Interviewer: The target is acyl-CoA-binding protein-like isoform X1 from Nicrophorus vespilloides: MTTLEARFDAACSLAKTFVIRPPDSQLLEIYSLYKQATIGDVDKSGKMNDPIAKAKWEAWNKKKGMSKEDAKKKYVSIIEEMAKAQK

The starting binder is a nanobody: QVQLQESGGGLVQPGGSLRLSCAASGLTVRIPAASWYRQAPGKERELVATTWSDGGNTQYADSVKGRFTISRDNAKNTVSLQMNSLKPEDTAVYYCNLGYLGLEGNEYYWGQGTQVTVSS

Modelled complex:
């Protein structure tokens, strides 16, 4: 496991400890970075009759082209910053 | 537990107006994403309008743009749908929906529905 992978796994665990719900925009951002980091570019799917599922898809689609490595770095950075607001 | 109650439905002539209201109780966090759906007899339920709690974009089905306006009052935990220039095609049961965005899964709450009938 690389140093980046270890930091990414730690950030995922840290996110699960949040007790103060972040704003929806921040939740969409970390969702999109997580999907980009673990799966890569959104593969398919489009409009849905579910506005939350649609917003998640749109946020992930905006990350299209970002490498998994860069997505992990950005995810770690934003989770660590959001963790400061939990305290 | 979360409970949703719609009101304001009824019978109206074409061109008329109605205002639907959805009162939410039992919320433990601030109001989530709020939507109105509708289902006409023999048709699938369709999304009509959505508004987001933290200033996200309000969205409308193409069929209602310019005629319907969704609004919310976070202090009163209410969501409203102003329906103007009503058409027979708008006849349906209208449902209030609250959705909480979750990283592992979304959580949804539905009202019981209120009938809107537009007829000559």
């Amino acid at each position: 496991m690389t140093t980046l992978e270890a930091r990414f796994d730690a950030a995922c665990s840290l996110a699960k400890t949040f007790v103060i719900r972040p704003p929806d925009s921040q939740l969409l951002e970390i969702y999109s970075l997580y999907k980009q980091a673990t799966i890569g570019d959104v593969d398919k799917s489009g409009k849905m009759n579910d506005p939350i599922a649609k917003a998640k898809w749109e946020a992930w689609n905006k990350k299209k082209g970002m490498s998994k490595e860069d997505a992990k770095k950005k995810y770690v950075s934003i989770i660590e910053e959001m963790a400061k607001a939990q305290k | 537990q979360v409970q949703l109650q719609e009101s304001g439905g009824g019978l109206v002539q074409p061109g008329g107006s109605l205002r639907l209201s959805c009162a939410a109780s039992g919320l433990t966090v601030r109001i989530p994403a709020a939507s109105w759906y509708r289902q006409a007899p023999g048709k699938e339920r369709e999304l009509v309008a959505t508004t987001w709690s933290d200033g996200g974009n309000t969205q409308y089905a193409d069929s209602v743009k310019g005629r319907f306006t969704i609004s919310r009052d976070n202090a009163k935990n209410t969501v409203s749908l102003q329906m103007n220039s009503l058409k027979p095609e708008d006849t349906a049961v209208y449902y209030c929906n609250l959705g909480y965005l979750g990283l592992e899964g979304n959580e949804y709450y539905w009202g019981q529905g209120t009938q809107v009938t537009v007829s000559s």

Where do they meet?

Designer: All structures and binding effects here are computed predictions, with no laboratory measurement behind them. Numbering is sequential along each chain, not by an antibody scheme. The binder's CDR3 loop lies against target Arg21 and helical residues including Leu27, Ile52 and Lys56. CDR1 and CDR2 also meet target Ile52, while the framework hydrogen-bonds to target Asn49.

Interviewer: The first round is p.Gln59Asn in CDR2, where glutamine just grazes target Lys54. What happens?

Designer: Predicted binding is much weaker, and the model cannot place the binder reliably. That faint contact doesn't explain so large a loss.

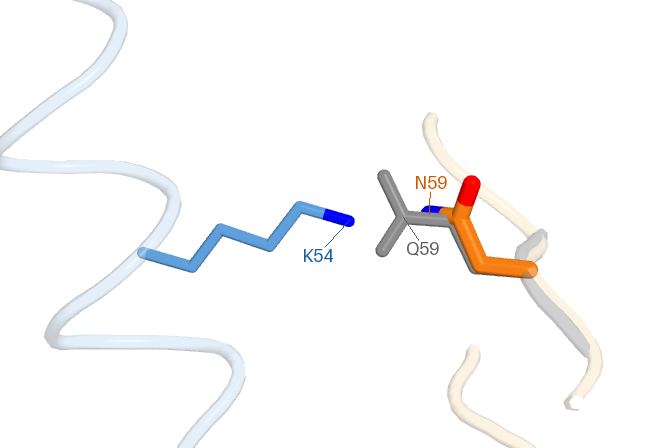
The p.Gln59Asn swap is overlaid on the earlier pose, with the old side chain gray, the new one orange and target Lys54 blue. Throughout, dashed lines are the polar contacts of just the one model drawn; a bond that most other predictions lack is treated as absent in the text.

Interviewer: In CDR3, Leu103 rests against target Leu27, Ile30 and Tyr31. What about p.Leu103Ile?

Designer: Predicted affinity decreases sharply, with no dependable pose. Isoleucine is similarly hydrophobic but branches nearer the backbone, so this patch probably selects for shape.

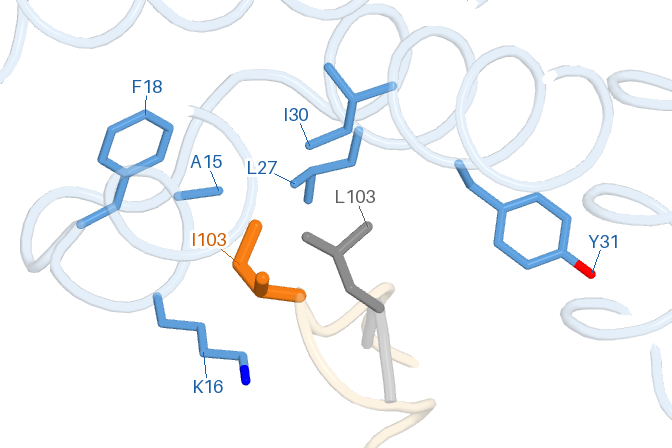
The p.Leu103Ile swap is shown with target residues including Leu27, Ile30 and Tyr31.

Interviewer: Binder Leu101 touches target Leu27, Leu28, Ile52 and Lys56, and its backbone hydrogen-bonds to Arg21. How does p.Leu101Pro fare?

Designer: It is a poorer predicted binder, of uncertain placement. Proline may distort the loop and cover less of the hydrophobic surface.

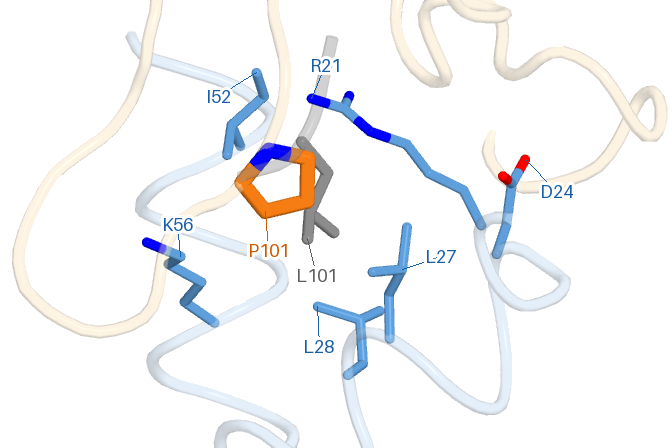
The p.Leu101Pro swap appears with target Arg21, Leu27, Leu28, Ile52 and Lys56.

Interviewer: Back at binder Gln59, on the fringe of target Lys54, what does p.Gln59Tyr do?

Designer: The modelled interaction gets weaker, and no convincing complex forms. Both a shorter and a bulkier residue lose to glutamine, for reasons the contacts don't reveal.

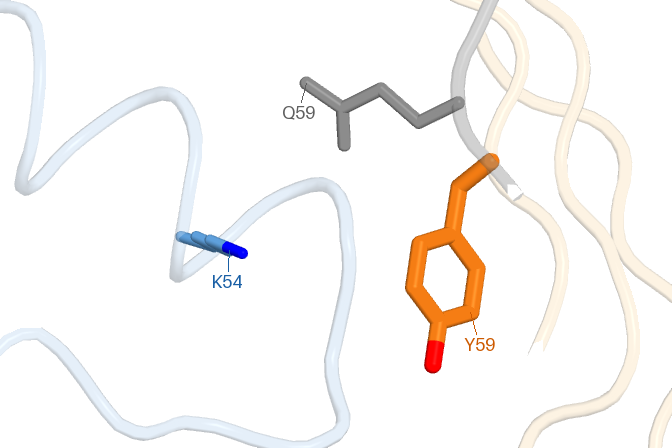
The p.Gln59Tyr swap is shown with target Lys54.

Interviewer: Asp54 in CDR2 only brushes target Asp24 and Ser25. What follows from p.Asp54Gly?

Designer: The design is far less likely to bind, by the model, and its position is unresolved. Glycine may loosen the loop, and it offers no side chain to reach the target.

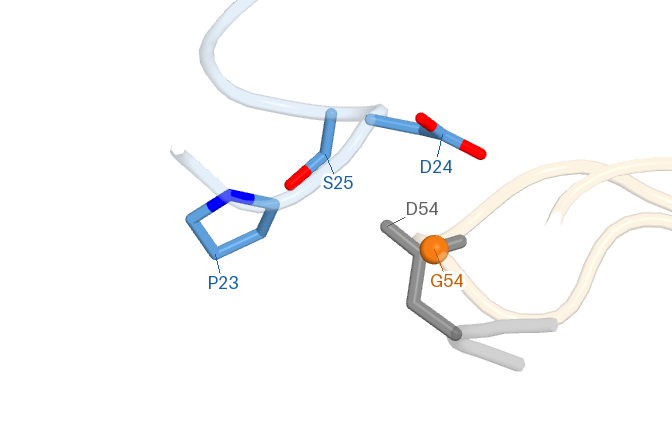
The p.Asp54Gly swap is overlaid on the earlier pose beside target Pro23, Asp24 and Ser25.

Interviewer: Asn106 in CDR3 touches target Ile52 and hydrogen-bonds to Lys56. And p.Asn106Met?

Designer: Predicted binding is far weaker, without a trustworthy pose. Methionine is longer and lacks the amide, so it probably gives up the bond to lysine.

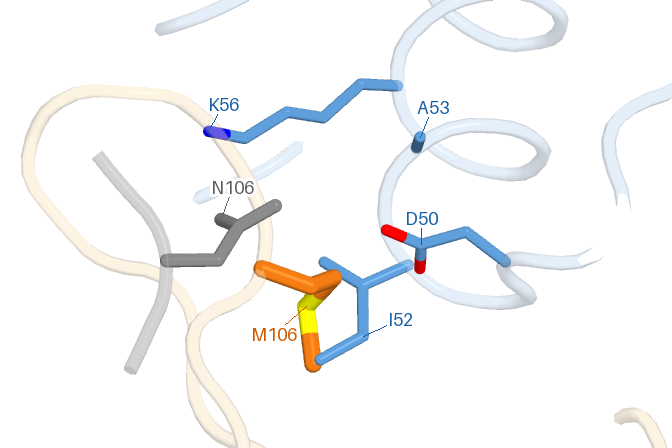
The p.Asn106Met swap is overlaid on the earlier pose near target Asp50, Ile52 and Lys56.

Interviewer: Binder Gly102 hydrogen-bonds through its backbone to target Lys56. What comes of p.Gly102Trp?

Designer: There is a large decrease in predicted affinity. No reliable arrangement emerges, but the loop may need glycine's flexibility or lack room for a bulky ring.

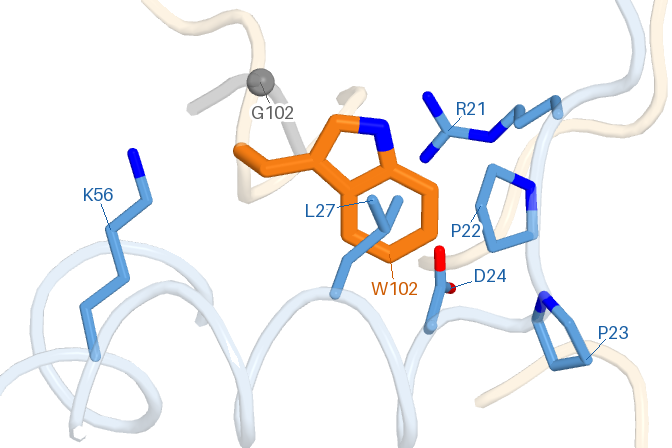
The p.Gly102Trp swap is overlaid on the earlier pose near target Arg21, Asp24, Leu27 and Lys56.

Interviewer: How about p.Asn106Ile, replacing the asparagine that meets target Ile52 and Lys56?

Designer: This is a much poorer predicted binder, with no settled placement. Like methionine, isoleucine presumably cannot replace a polar contact with hydrophobic bulk.

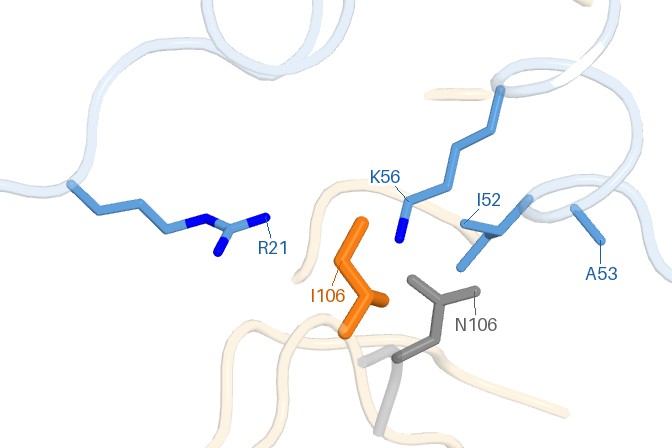
The p.Asn106Ile swap is overlaid on the earlier pose near target Ile52, Ala53 and Lys56.

Interviewer: And p.Asp54Glu, at the aspartate that skims target Asp24 and Ser25?

Designer: Predicted binding is stronger, so this replaces the starting design as the current lead. Glu54 lies against target Pro23 and Asp24 and hydrogen-bonds to the Asp24 backbone. Its extra methylene probably supplies the reach. That seems to outweigh both the nearby negative charge of Asp24 and binder Trp52 losing contact with that residue.

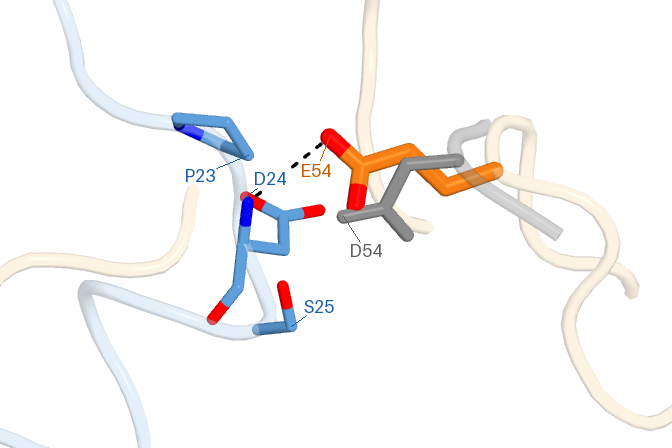
The p.Asp54Glu swap is shown with target Pro23, Asp24 and Ser25.

Interviewer: Binder Leu101 sits among target Leu27, Leu28, Ile52 and Lys56. What does p.Leu101Glu do to the current lead?

Designer: The modelled interaction gets much weaker, and the pose becomes uncertain. Burying a charge among hydrophobic side chains is probably costly, even with a lysine nearby.

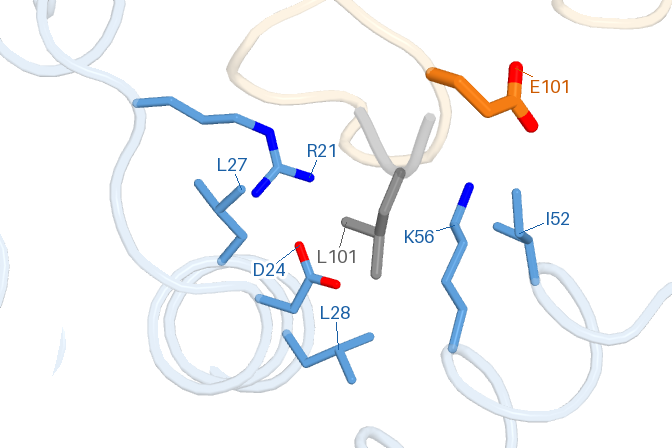
The p.Leu101Glu swap appears with target Leu27, Leu28, Ile52 and Lys56.

Interviewer: Tyr100 in CDR3 has only glancing contact with target Arg21 and Ile52. What about p.Tyr100Ile?

Designer: Predicted affinity increases, and the swap joins Glu54 in the current lead. Isoleucine touches the same residues just as lightly, so its own contacts don't explain the gain. Binder Glu54 no longer has its charge close to target Asp24, which might contribute.

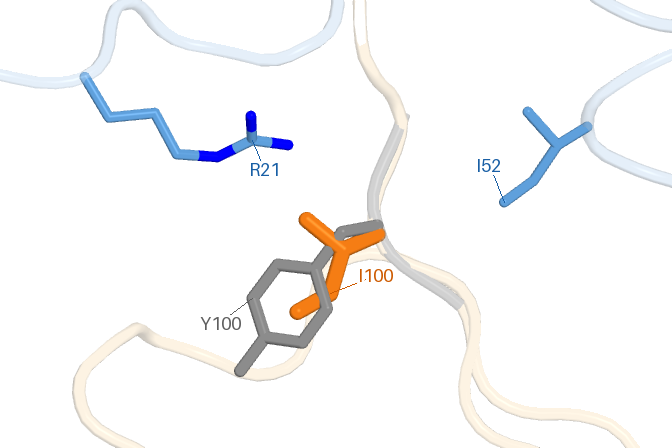
The p.Tyr100Ile swap is shown with target Arg21 and Ile52.

Interviewer: In CDR1, Pro32 scarcely reaches target Arg21 and Asp24. How does the p.Pro32Ala round go?

Designer: It gives a better predicted binder, and the current lead now carries Ala32 too. Alanine settles against target Ile52, perhaps because removing the proline ring lets the loop adjust. The gain comes despite binder Glu54 again nearing the charge of target Asp24.

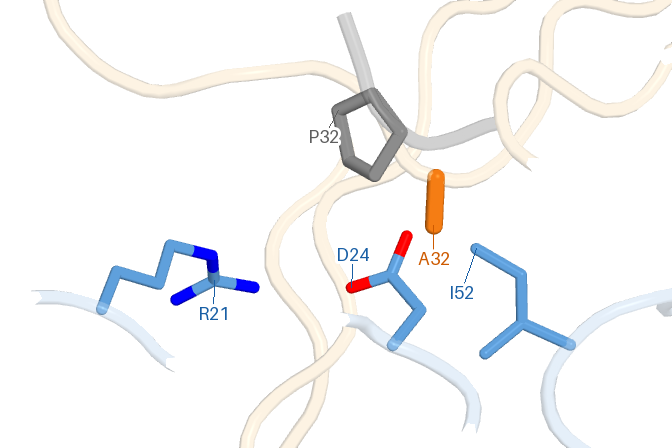
The p.Pro32Ala swap appears with target Arg21, Asp24 and Ile52.

Interviewer: Tyr108 in CDR3 leans on target Asp50 and hydrogen-bonds to it. What happens with p.Tyr108Asn?

Designer: Predicted binding is weaker. Asparagine hardly reaches Asp50 and the hydrogen bond disappears, probably because the side chain is too short. Added contact between binder Asn106 and target Lys56 doesn't compensate.

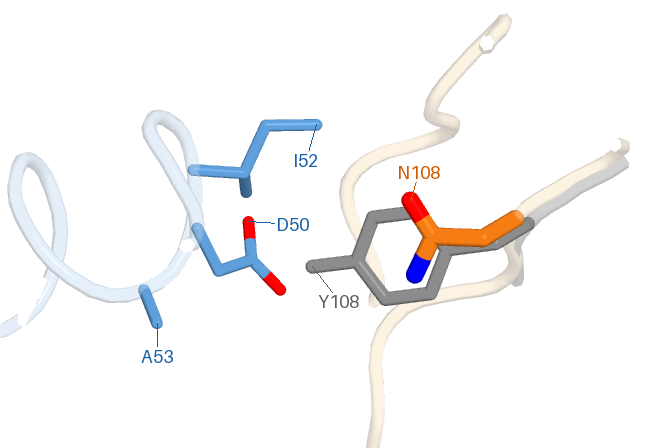
The p.Tyr108Asn swap is shown with target Asp50, Ile52 and Ala53.

Interviewer: Binder Asn106 still touches target Ile52 and bonds to Lys56. What does p.Asn106Tyr bring?

Designer: By the model, it is much less likely to bind, and no clear pose emerges. The ring may be too large for the space asparagine occupies.

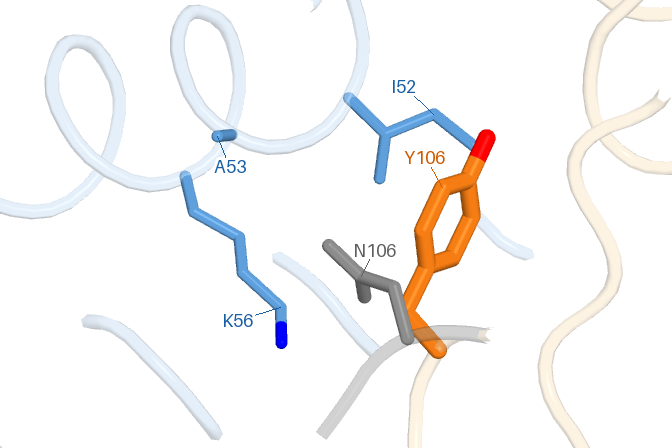
The p.Asn106Tyr swap is overlaid on the earlier pose near target Ile52, Ala53 and Lys56.

Interviewer: And p.Asn106Ser, at that same contact with target Ile52 and Lys56?

Designer: Predicted affinity decreases greatly. Serine keeps the hydrogen bond to Lys56 but loses Ile52. Binder Val29, Ala33 and Leu101 also lose contact with target Arg21, Ile52 and Leu27, respectively. Binder Arg30 gains a salt bridge to target Asp24 and a hydrogen bond to the Pro22 backbone, but approaches the like charge of Arg21. The bond to lysine alone is apparently insufficient: asparagine seems to supply both the polarity and the fit.

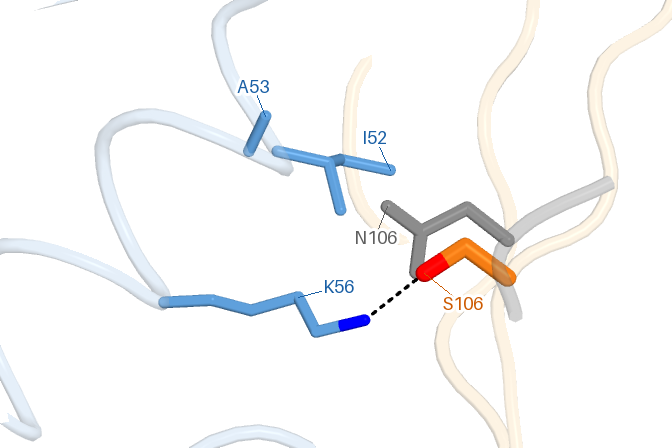
The p.Asn106Ser swap appears with target Ile52, Ala53 and Lys56.

Interviewer: What about p.Leu101Trp, replacing the leucine amid target Leu27, Leu28, Ile52 and Lys56?

Designer: The modelled interaction gets far weaker, leaving no credible placement. Taken with proline and glutamate, tryptophan suggests that this spot needs leucine's size and shape as well as its hydrophobicity.

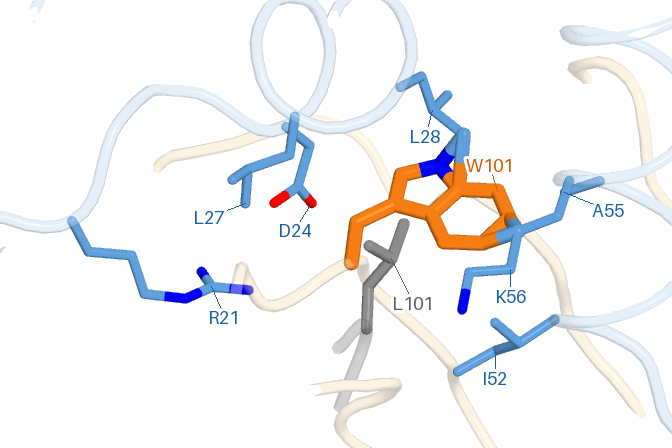
The p.Leu101Trp swap is shown with target Leu27, Leu28, Ile52, Ala55 and Lys56.

Interviewer: Which design comes out best overall?

Designer: The one carrying p.Pro32Ala, p.Asp54Glu and p.Tyr100Ile, whose predicted binding is far stronger than the starting design's and whose interface is modelled with confidence.

Its sequence is: QVQLQESGGGLVQPGGSLRLSCAASGLTVRIAAASWYRQAPGKERELVATTWSEGGNTQYADSVKGRFTISRDNAKNTVSLQMNSLKPEDTAVYYCNLGILGLEGNEYYWGQGTQVTVSS

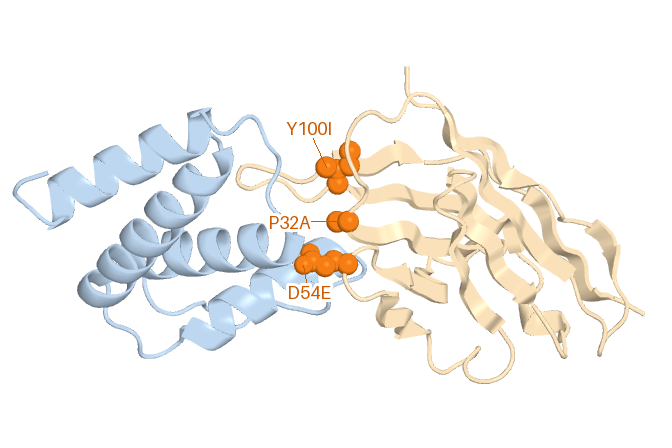
The whole final complex shows the target in pale blue, the binder in pale orange and the changed side chains as orange spheres.

Interviewer: So what does this target want from a binder?

Designer: The predictions favor a closely fitted CDR3. Binder Leu101 and Leu103 cover the hydrophobic surface around target Leu27, Gly102 and Asn106 hydrogen-bond to target Lys56, and Tyr108 reaches target Asp50. Around that core, they favor a small alanine at binder position 32 against target Ile52, a glutamate at 54 long enough to hydrogen-bond with target Asp24 and Ser25, and isoleucine over tyrosine at 100.

Binder Tyr37, Arg45 and Leu47 hold target Asn49, while binder Ala33, Thr50 and Trp52 cover the stretch around target Pro51 and Ile52, though no round tests these positions.

The predictions disfavor charge, proline or extra bulk at binder position 101, altered branching at 103, a large ring at 102, glycine at 54, a short side chain at 108, and every replacement tried for Gln59 or Asn106.